# Nanobody design against antibiotic biosynthesis monooxygenase

Target, antibiotic biosynthesis monooxygenase: MSQYIAMNRFLVIPENEEAFQKRWLDREVLLKTVPGFVSFQFLKGPEKEGARLYASHTVWDSYDAFVAWTQSEQFRQAHAGAGQGRALTAGPPVFEGFSVLQNVTV

Starting nanobody (both chains numbered sequentially): QVQLQESGGGLVQAGGSLRLSCAASGSIFRNAMMGWYRQAPGKQRELVAVILDDGTFYADSVKGRFTISRDNAKNTVYLQMDSLRPEDTAVYYCNALYLNGDPVEYWGQGTQVTVSS

This is the structural model for those sequences.
């Protein structure tokens, strides 16, 4: 089974960047206890046309591990109250899932 | 607003087949993990199958007997249920889980499947 990468991409206008970063960096990270979790990175990208790209990048041992995560109590806890705050992004985030064809490490 | 409408439930003899359909409204159907769940009397709702893009996942209890598929042009997801057993008797629910940013779930009203021995 190949590894699976789940990514969400966010566009954030500069006035919302401080709040957006704080919301992400202050959250409790429950992923370390989830079966099949490999790694997580929260990424700050370039600014274009008045908005900065941010991304969450999560690596899973397999697609099945990712699916199990979406069904877990840890997933529910990680997203509790997620729709309750004001929107900080300049539109809906974009989800993209990837099957890893090649993994090269040191 | 997303609405999900199930159909295709009913009474069937053990060993028989049924095909459930779930029609989804809205333009964001293809961006969701679509799924079927079931709840038997006195039990918690449990996952039966999900489909996201080309990937599928099945509960062990239904592997090899049930098949989930989707028709994006019709905004419809299907559950083909073969070799039905009395323990498959439950209310079957369609679910859409949107994974973009803050996850949002939508549920159908459910359709009864009854498998007689």
């Amino acid at each position: 089974m190949s590894q699976y990468i789940a990514m969400n991409r966010f566009l954030v206008i500069p006035e919302n960047e401080e709040a957006f970063q704080k919301r992400w960096l202050d959250r409790e990270v429950l992923l370390k206890t989830v079966p099949g979790f490999v790694s997580f990175q929260f990424l700050k990208g370039p600014e274009k046309e008045g908005a900065r790209l941010y991304a969450s990048h999560t690596v899973w041992d397999s697609y099945d591990a990712f699916v199990a995560w979406t069904q877990s109590e840890q997933f529910r806890q990680a997203h509790a109250g997620a729709g309750q705050g004001r929107a900080l992004t300049a539109g809906p985030p974009v989800f993209e899932g990837f099957s890893v064809l090649q993994n090269v490490t040191v | 607003q997303v609405q999900l409408q199930e159909s295709g439930g009913g009474l069937v003899q053990a060993g028989g087949s049924l095909r459930l359909s779930c029609a989804a409204s809205g333009s964001i159907f293809r961006n969701a993990m679509m799924g079927w769940y079931r709840q038997a009397p006195g039990k918690q709702r449990e996952l039966v199958a999900v489909i996201l893009d080309d990937g599928t996942f099945y509960a062990d209890s239904v592997k090899g007997r049930f098949t989930i598929s989707r028709d994006n042009a019709k905004n419809t997801v299907y559950l083909q249920m073969d070799s039905l057993r009395p323990e498959d008797t439950a209310v079957y629910y369609c679910n859409a889980l949107y994974l973009n940013g803050d996850p949002v779930e939508y549920w159908g009203q459910g359709t009864q499947v009854t498998v007689s021995s």

Nothing was measured in the lab: all structures and effects on binding are computed predictions.

## Round 1: P103->A

P103->A in CDR3 was predicted to improve binding and became the baseline. Alanine kept proline's packing against the target's helical F75 and H79. Elsewhere, binder L52 moved from target Y63 to F95, G101 lost a backbone hydrogen bond to target N8, and D102 left target A82. Removing proline's ring may have let the loop settle differently.

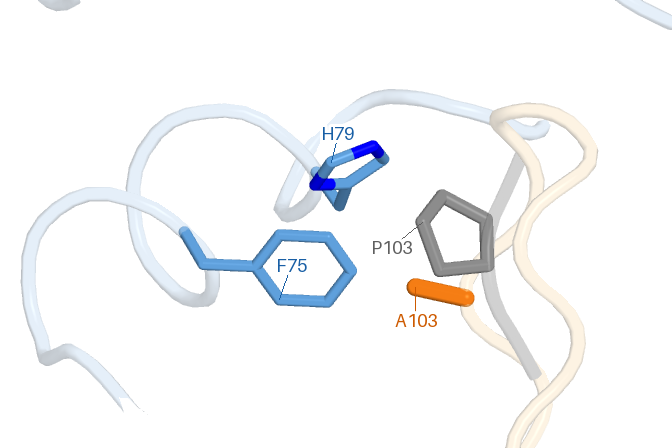
P103->A beside target F75 and H79, with the old side chain gray, the new one orange and target residues blue. Each close-up shows one of several predicted models, with close polar atoms joined by dashes; the text goes by what most predictions agree on, which may be fewer bonds.

## Round 2: G55->N

Predicted affinity increased with G55->N in CDR2, which was carried forward. Glycine had offered target Y63 only a backbone hydrogen bond. Asparagine preserved it and also lay against the tyrosine, a plausible source of the gain.

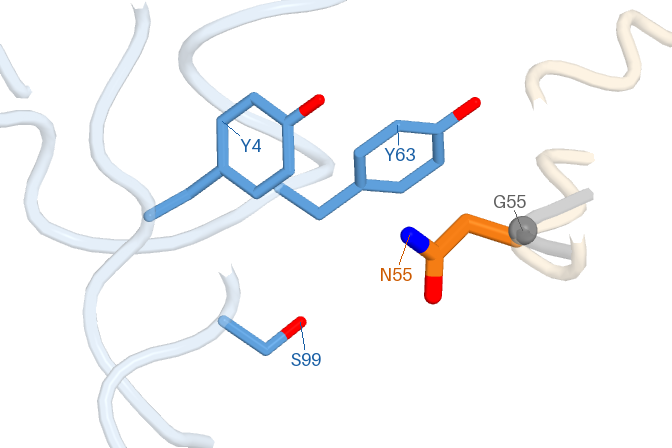
G55->N with target Y4, Y63 and S99.

## Round 3: N100->D

N100->D in CDR3 was predicted to be tolerated, and the baseline stayed. Asparagine had packed against target P93 and hydrogen-bonded to its backbone. Aspartate, lacking the amide donor, only grazed target N8 and P93, so that bond appeared dispensable.

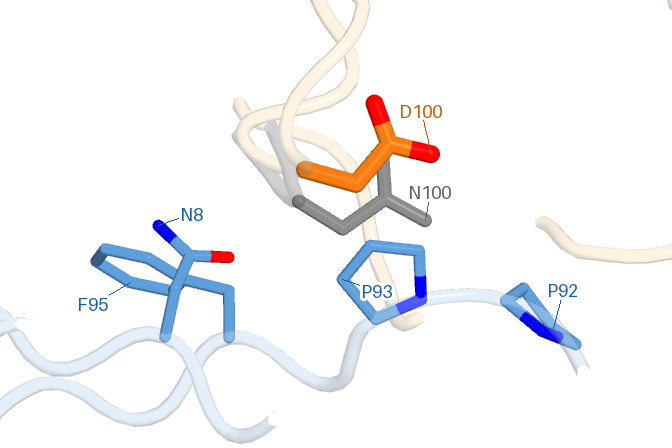
N100->D with target N8, P92, P93 and F95.

## Round 4: N31->R

The CDR1 mutation N31->R left predicted affinity essentially unchanged and was not kept. Neither residue made lasting contact with the target, so the added charge apparently had no partner.

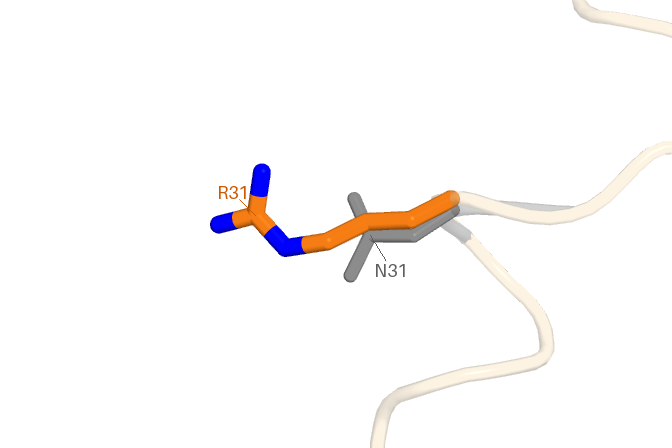
N31->R, with no target residue close enough to draw.

## Round 5: L99->V

L99->V in CDR3 was computed to be neutral and was set aside. Valine retained leucine's packing against target F66 and F95, though the backbone hydrogen bond to target N8 disappeared. A smaller hydrophobic group seemed sufficient for this aromatic patch.

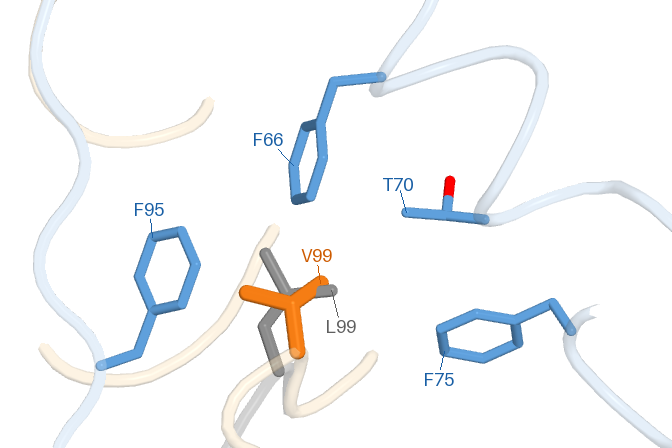
L99->V with target F66, T70, F75 and F95.

## Round 6: L99->R

L99->R was predicted to be severely damaging and was rejected. Leucine had nestled against target F66 and F95, whereas the arginine variant could not be placed reliably on the target. A long, charged side chain probably suited this nonpolar site poorly.

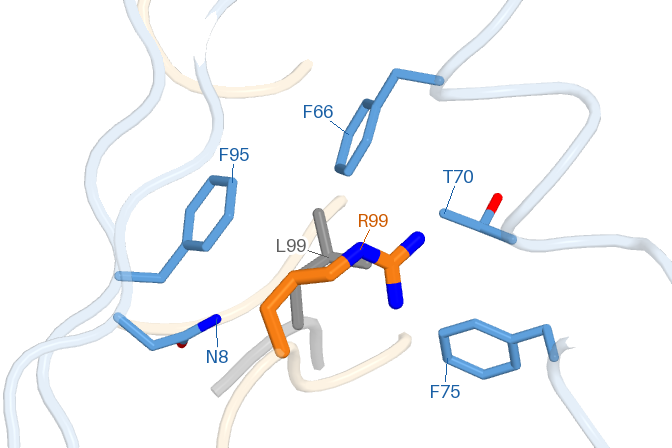
L99->R with target N8, F66, T70, F75 and F95.

## Round 7: M33->I

Predicted affinity fell sharply with M33->I in CDR1, so methionine stayed. Both residues packed against target T70, leaving the contacts unable to explain the drop. Isoleucine branches next to the backbone and may have fitted less well than flexible methionine.

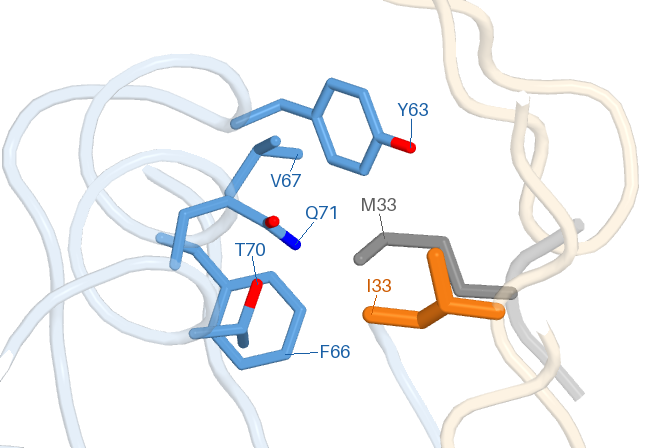
M33->I with target Y63, F66, V67, T70 and Q71.

## Round 8: F57->M

F57->M in CDR2 was predicted to be tolerated but did not replace the baseline. Methionine covered the target's helical D64 and V67 as phenylalanine had, suggesting that an aromatic ring was not required.

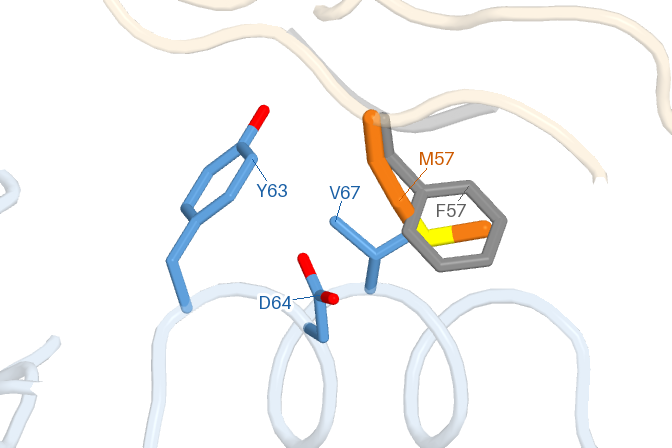
F57->M with target Y63, D64 and V67.

## Round 9: L52->F

L52->F in CDR2 was predicted to destabilize the complex greatly and was discarded. Leucine had touched target Y63 and F95, while phenylalanine kept only F95. In CDR3, N100 and G101 gained hydrogen bonds to the backbone of target F95 and P93, respectively, but L99 lost its bond to target N8. The larger ring may have pushed the interface into a poorer arrangement.

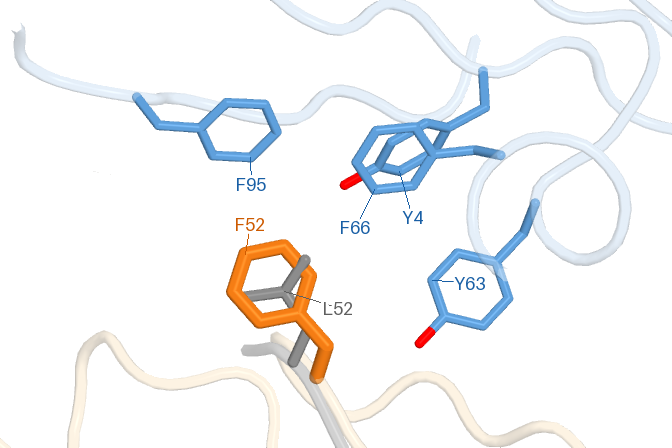
L52->F with target Y4, Y63, F66 and F95.

## Round 10: L97->I

L97->I in CDR3 was computed to be unfavorable, and leucine was retained. Leucine had rested against target F75, but isoleucine merely brushed T70, Q71 and F75. With size and hydrophobicity unchanged, the shifted branch was the likely cause.

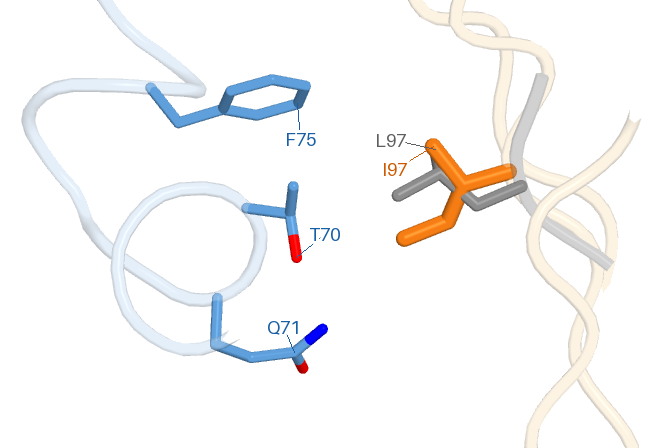
L97->I with target T70, Q71 and F75.

## Round 11: M33->T

M33->T was predicted to impair binding severely and was dropped. Methionine had reached target T70, while threonine yielded no trustworthy model of the complex. Like isoleucine, threonine is short and beta-branched, which suggested that this position needed reach or flexibility.

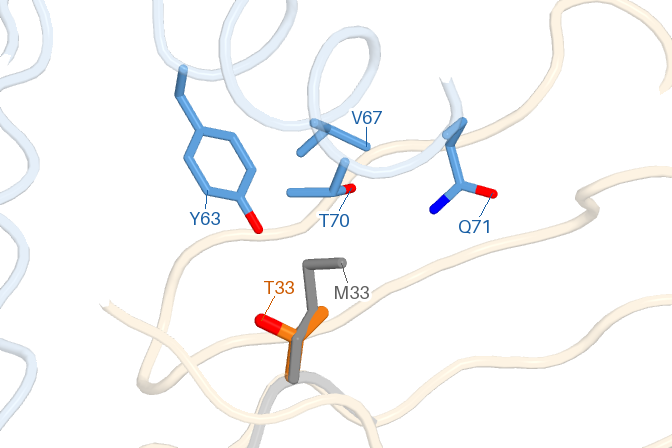
M33->T, laid onto the earlier design's pose, with target Y63, V67, T70 and Q71.

## Round 12: F57->R

Predicted affinity decreased with F57->R, which was not adopted. Arginine kept the packing against target D64 and V67 and added a salt bridge to D64, but framework L47 lost contact with target Q71. Since methionine was tolerated, the position seemed to prefer nonpolar bulk to an ion pair.

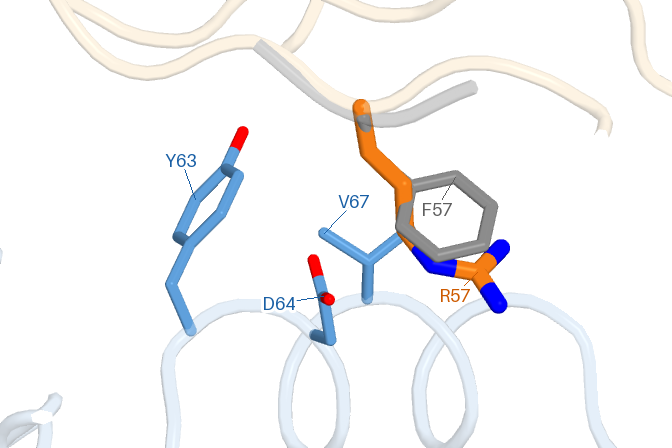
F57->R with target Y63, D64 and V67.

## Round 13: A103->L

A103->L made no clear difference to predicted binding, so alanine remained. Alanine had touched target F75 and H79, and leucine touched only H79. There was apparently room for a larger side chain but no reward for it.

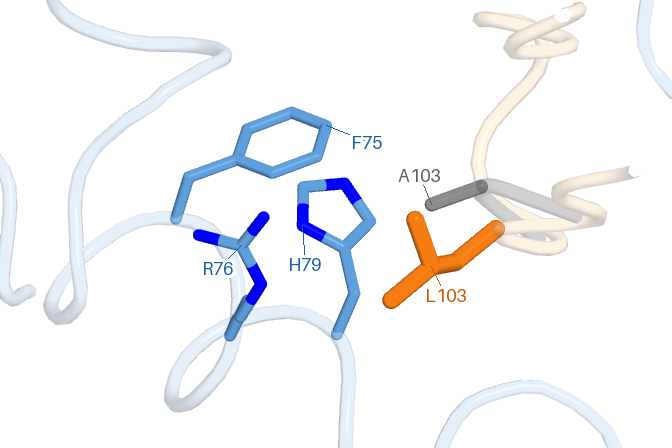
A103->L with target F75, R76 and H79.

## Round 14: G101->S

G101->S in CDR3 was computed to be neutral and was not carried forward. Glycine had skimmed target N8 and H79, and serine was just as peripheral, near P93. Binder L99 again lost its hydrogen bond to target N8 without evident cost.

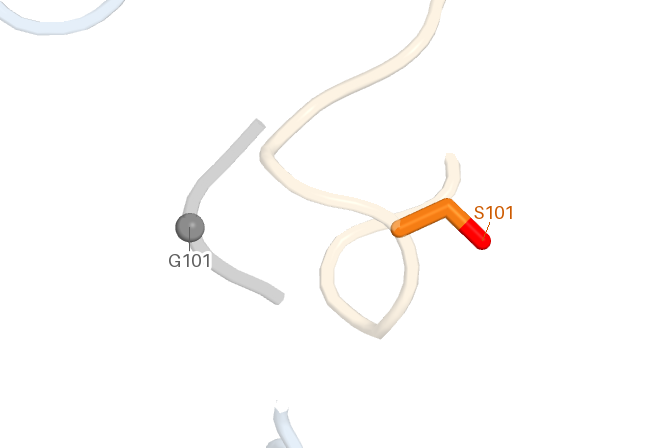
G101->S, with the old binder laid onto the new pose and no target residue close enough to draw.

## Round 15: N100->Y

N100->Y was predicted to impair binding, and the baseline stood. Tyrosine still packed against target P93 but lacked asparagine's hydrogen bond to its backbone. Aspartate had lost that bond harmlessly, so the ring's bulk was the likelier problem.

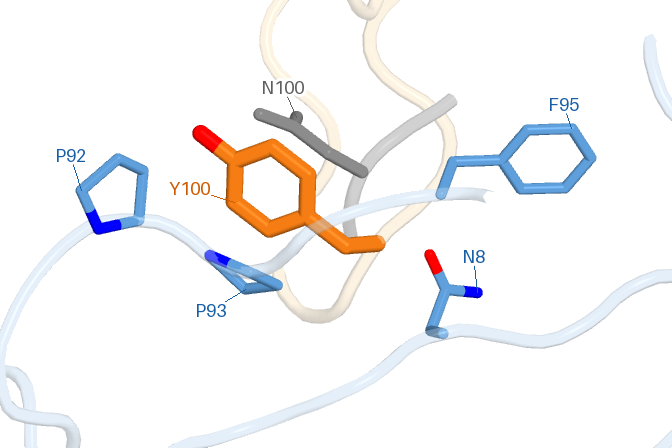
N100->Y with target N8, P92, P93 and F95.

## Round 16: E105->R

E105->R in CDR3 was predicted to be advantageous and became the baseline. Glutamate had formed a salt bridge with target R76 in the starting design but no longer held any stable contact. Arginine donated a hydrogen bond to the backbone of target T70, which plausibly accounted for the gain. Binder M33 also shifted from target T70 to F66, as it had in some neutral rounds.

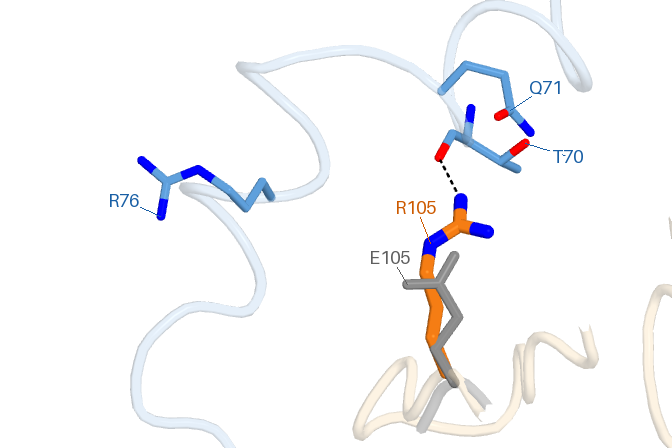
E105->R with target T70, Q71 and R76.

## Round 17: N55->G

The reversion N55->G was computed to be unfavorable, so asparagine stayed. Glycine kept the backbone hydrogen bond to target Y63 but gave up the packing against it. This mirrored round 2 and supported a role for the side chain.

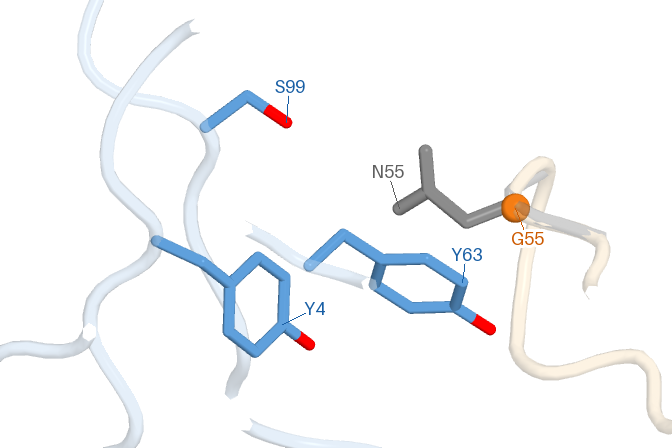
N55->G with target Y4, Y63 and S99.

## Round 18: D102->N

D102->N in CDR3 was predicted to be tolerated and left the baseline in place. Both residues packed against target A82, and asparagine added a hydrogen bond to the backbone of target G83. Neither the charge nor the extra bond seemed to matter much at this loop.

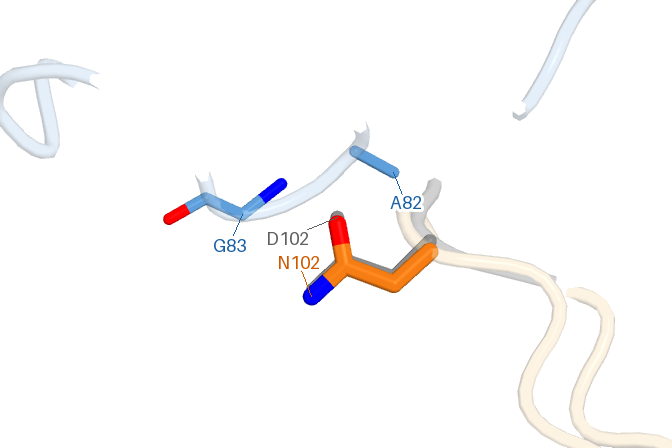
D102->N with target A82 and G83.

## Final design: G55->N/P103->A/E105->R

The best design was the baseline from round 16. It was predicted to bind far better than the starting nanobody, with a confidently modelled interface.

Final sequence: QVQLQESGGGLVQAGGSLRLSCAASGSIFRNAMMGWYRQAPGKQRELVAVILDDNTFYADSVKGRFTISRDNAKNTVYLQMDSLRPEDTAVYYCNALYLNGDAVRYWGQGTQVTVSS

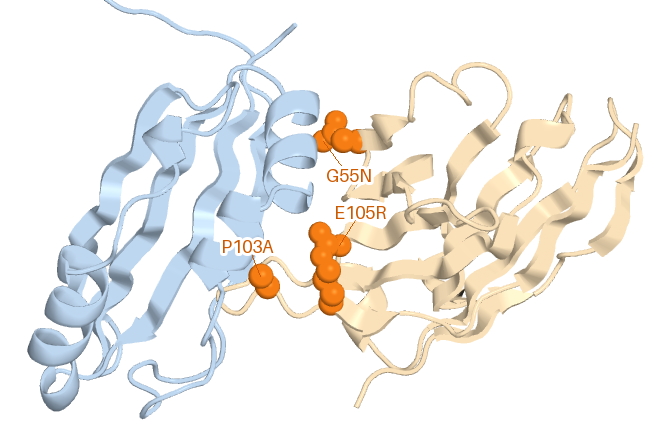
The final complex, target pale blue and binder pale orange, with the G55->N/P103->A/E105->R side chains as orange spheres.

## What the predictions favor

The modelled interface centered on the target's helical surface from Y63 to H79, together with F95 on a strand. Against target F66, F75 and F95, the predictions favored aliphatic binder residues of particular shapes: methionine at 33, leucine at 52 and 97, and leucine or valine at 99. Binder position 57 suited phenylalanine or methionine over target D64 and V67. Binder Y37 and L47 met target Q71, and V50 met target V67, but these were never varied.

Around that core, the predictions favored binder asparagine at 55 against target Y63, alanine or leucine rather than proline at 103 beside target H79, and arginine at 105 reaching the target's T70 backbone. Binder positions 31, 101 and 102 accepted the substitutions tried, and 100 accepted asparagine or aspartate.

The predictions argued against beta-branched residues at binder positions 33 and 97, aromatic rings at 52 and 100, arginine at 57 and 99, and glycine at 55. An added hydrogen bond or salt bridge did not reliably raise predicted affinity, so preserving the nonpolar fit appeared to come first.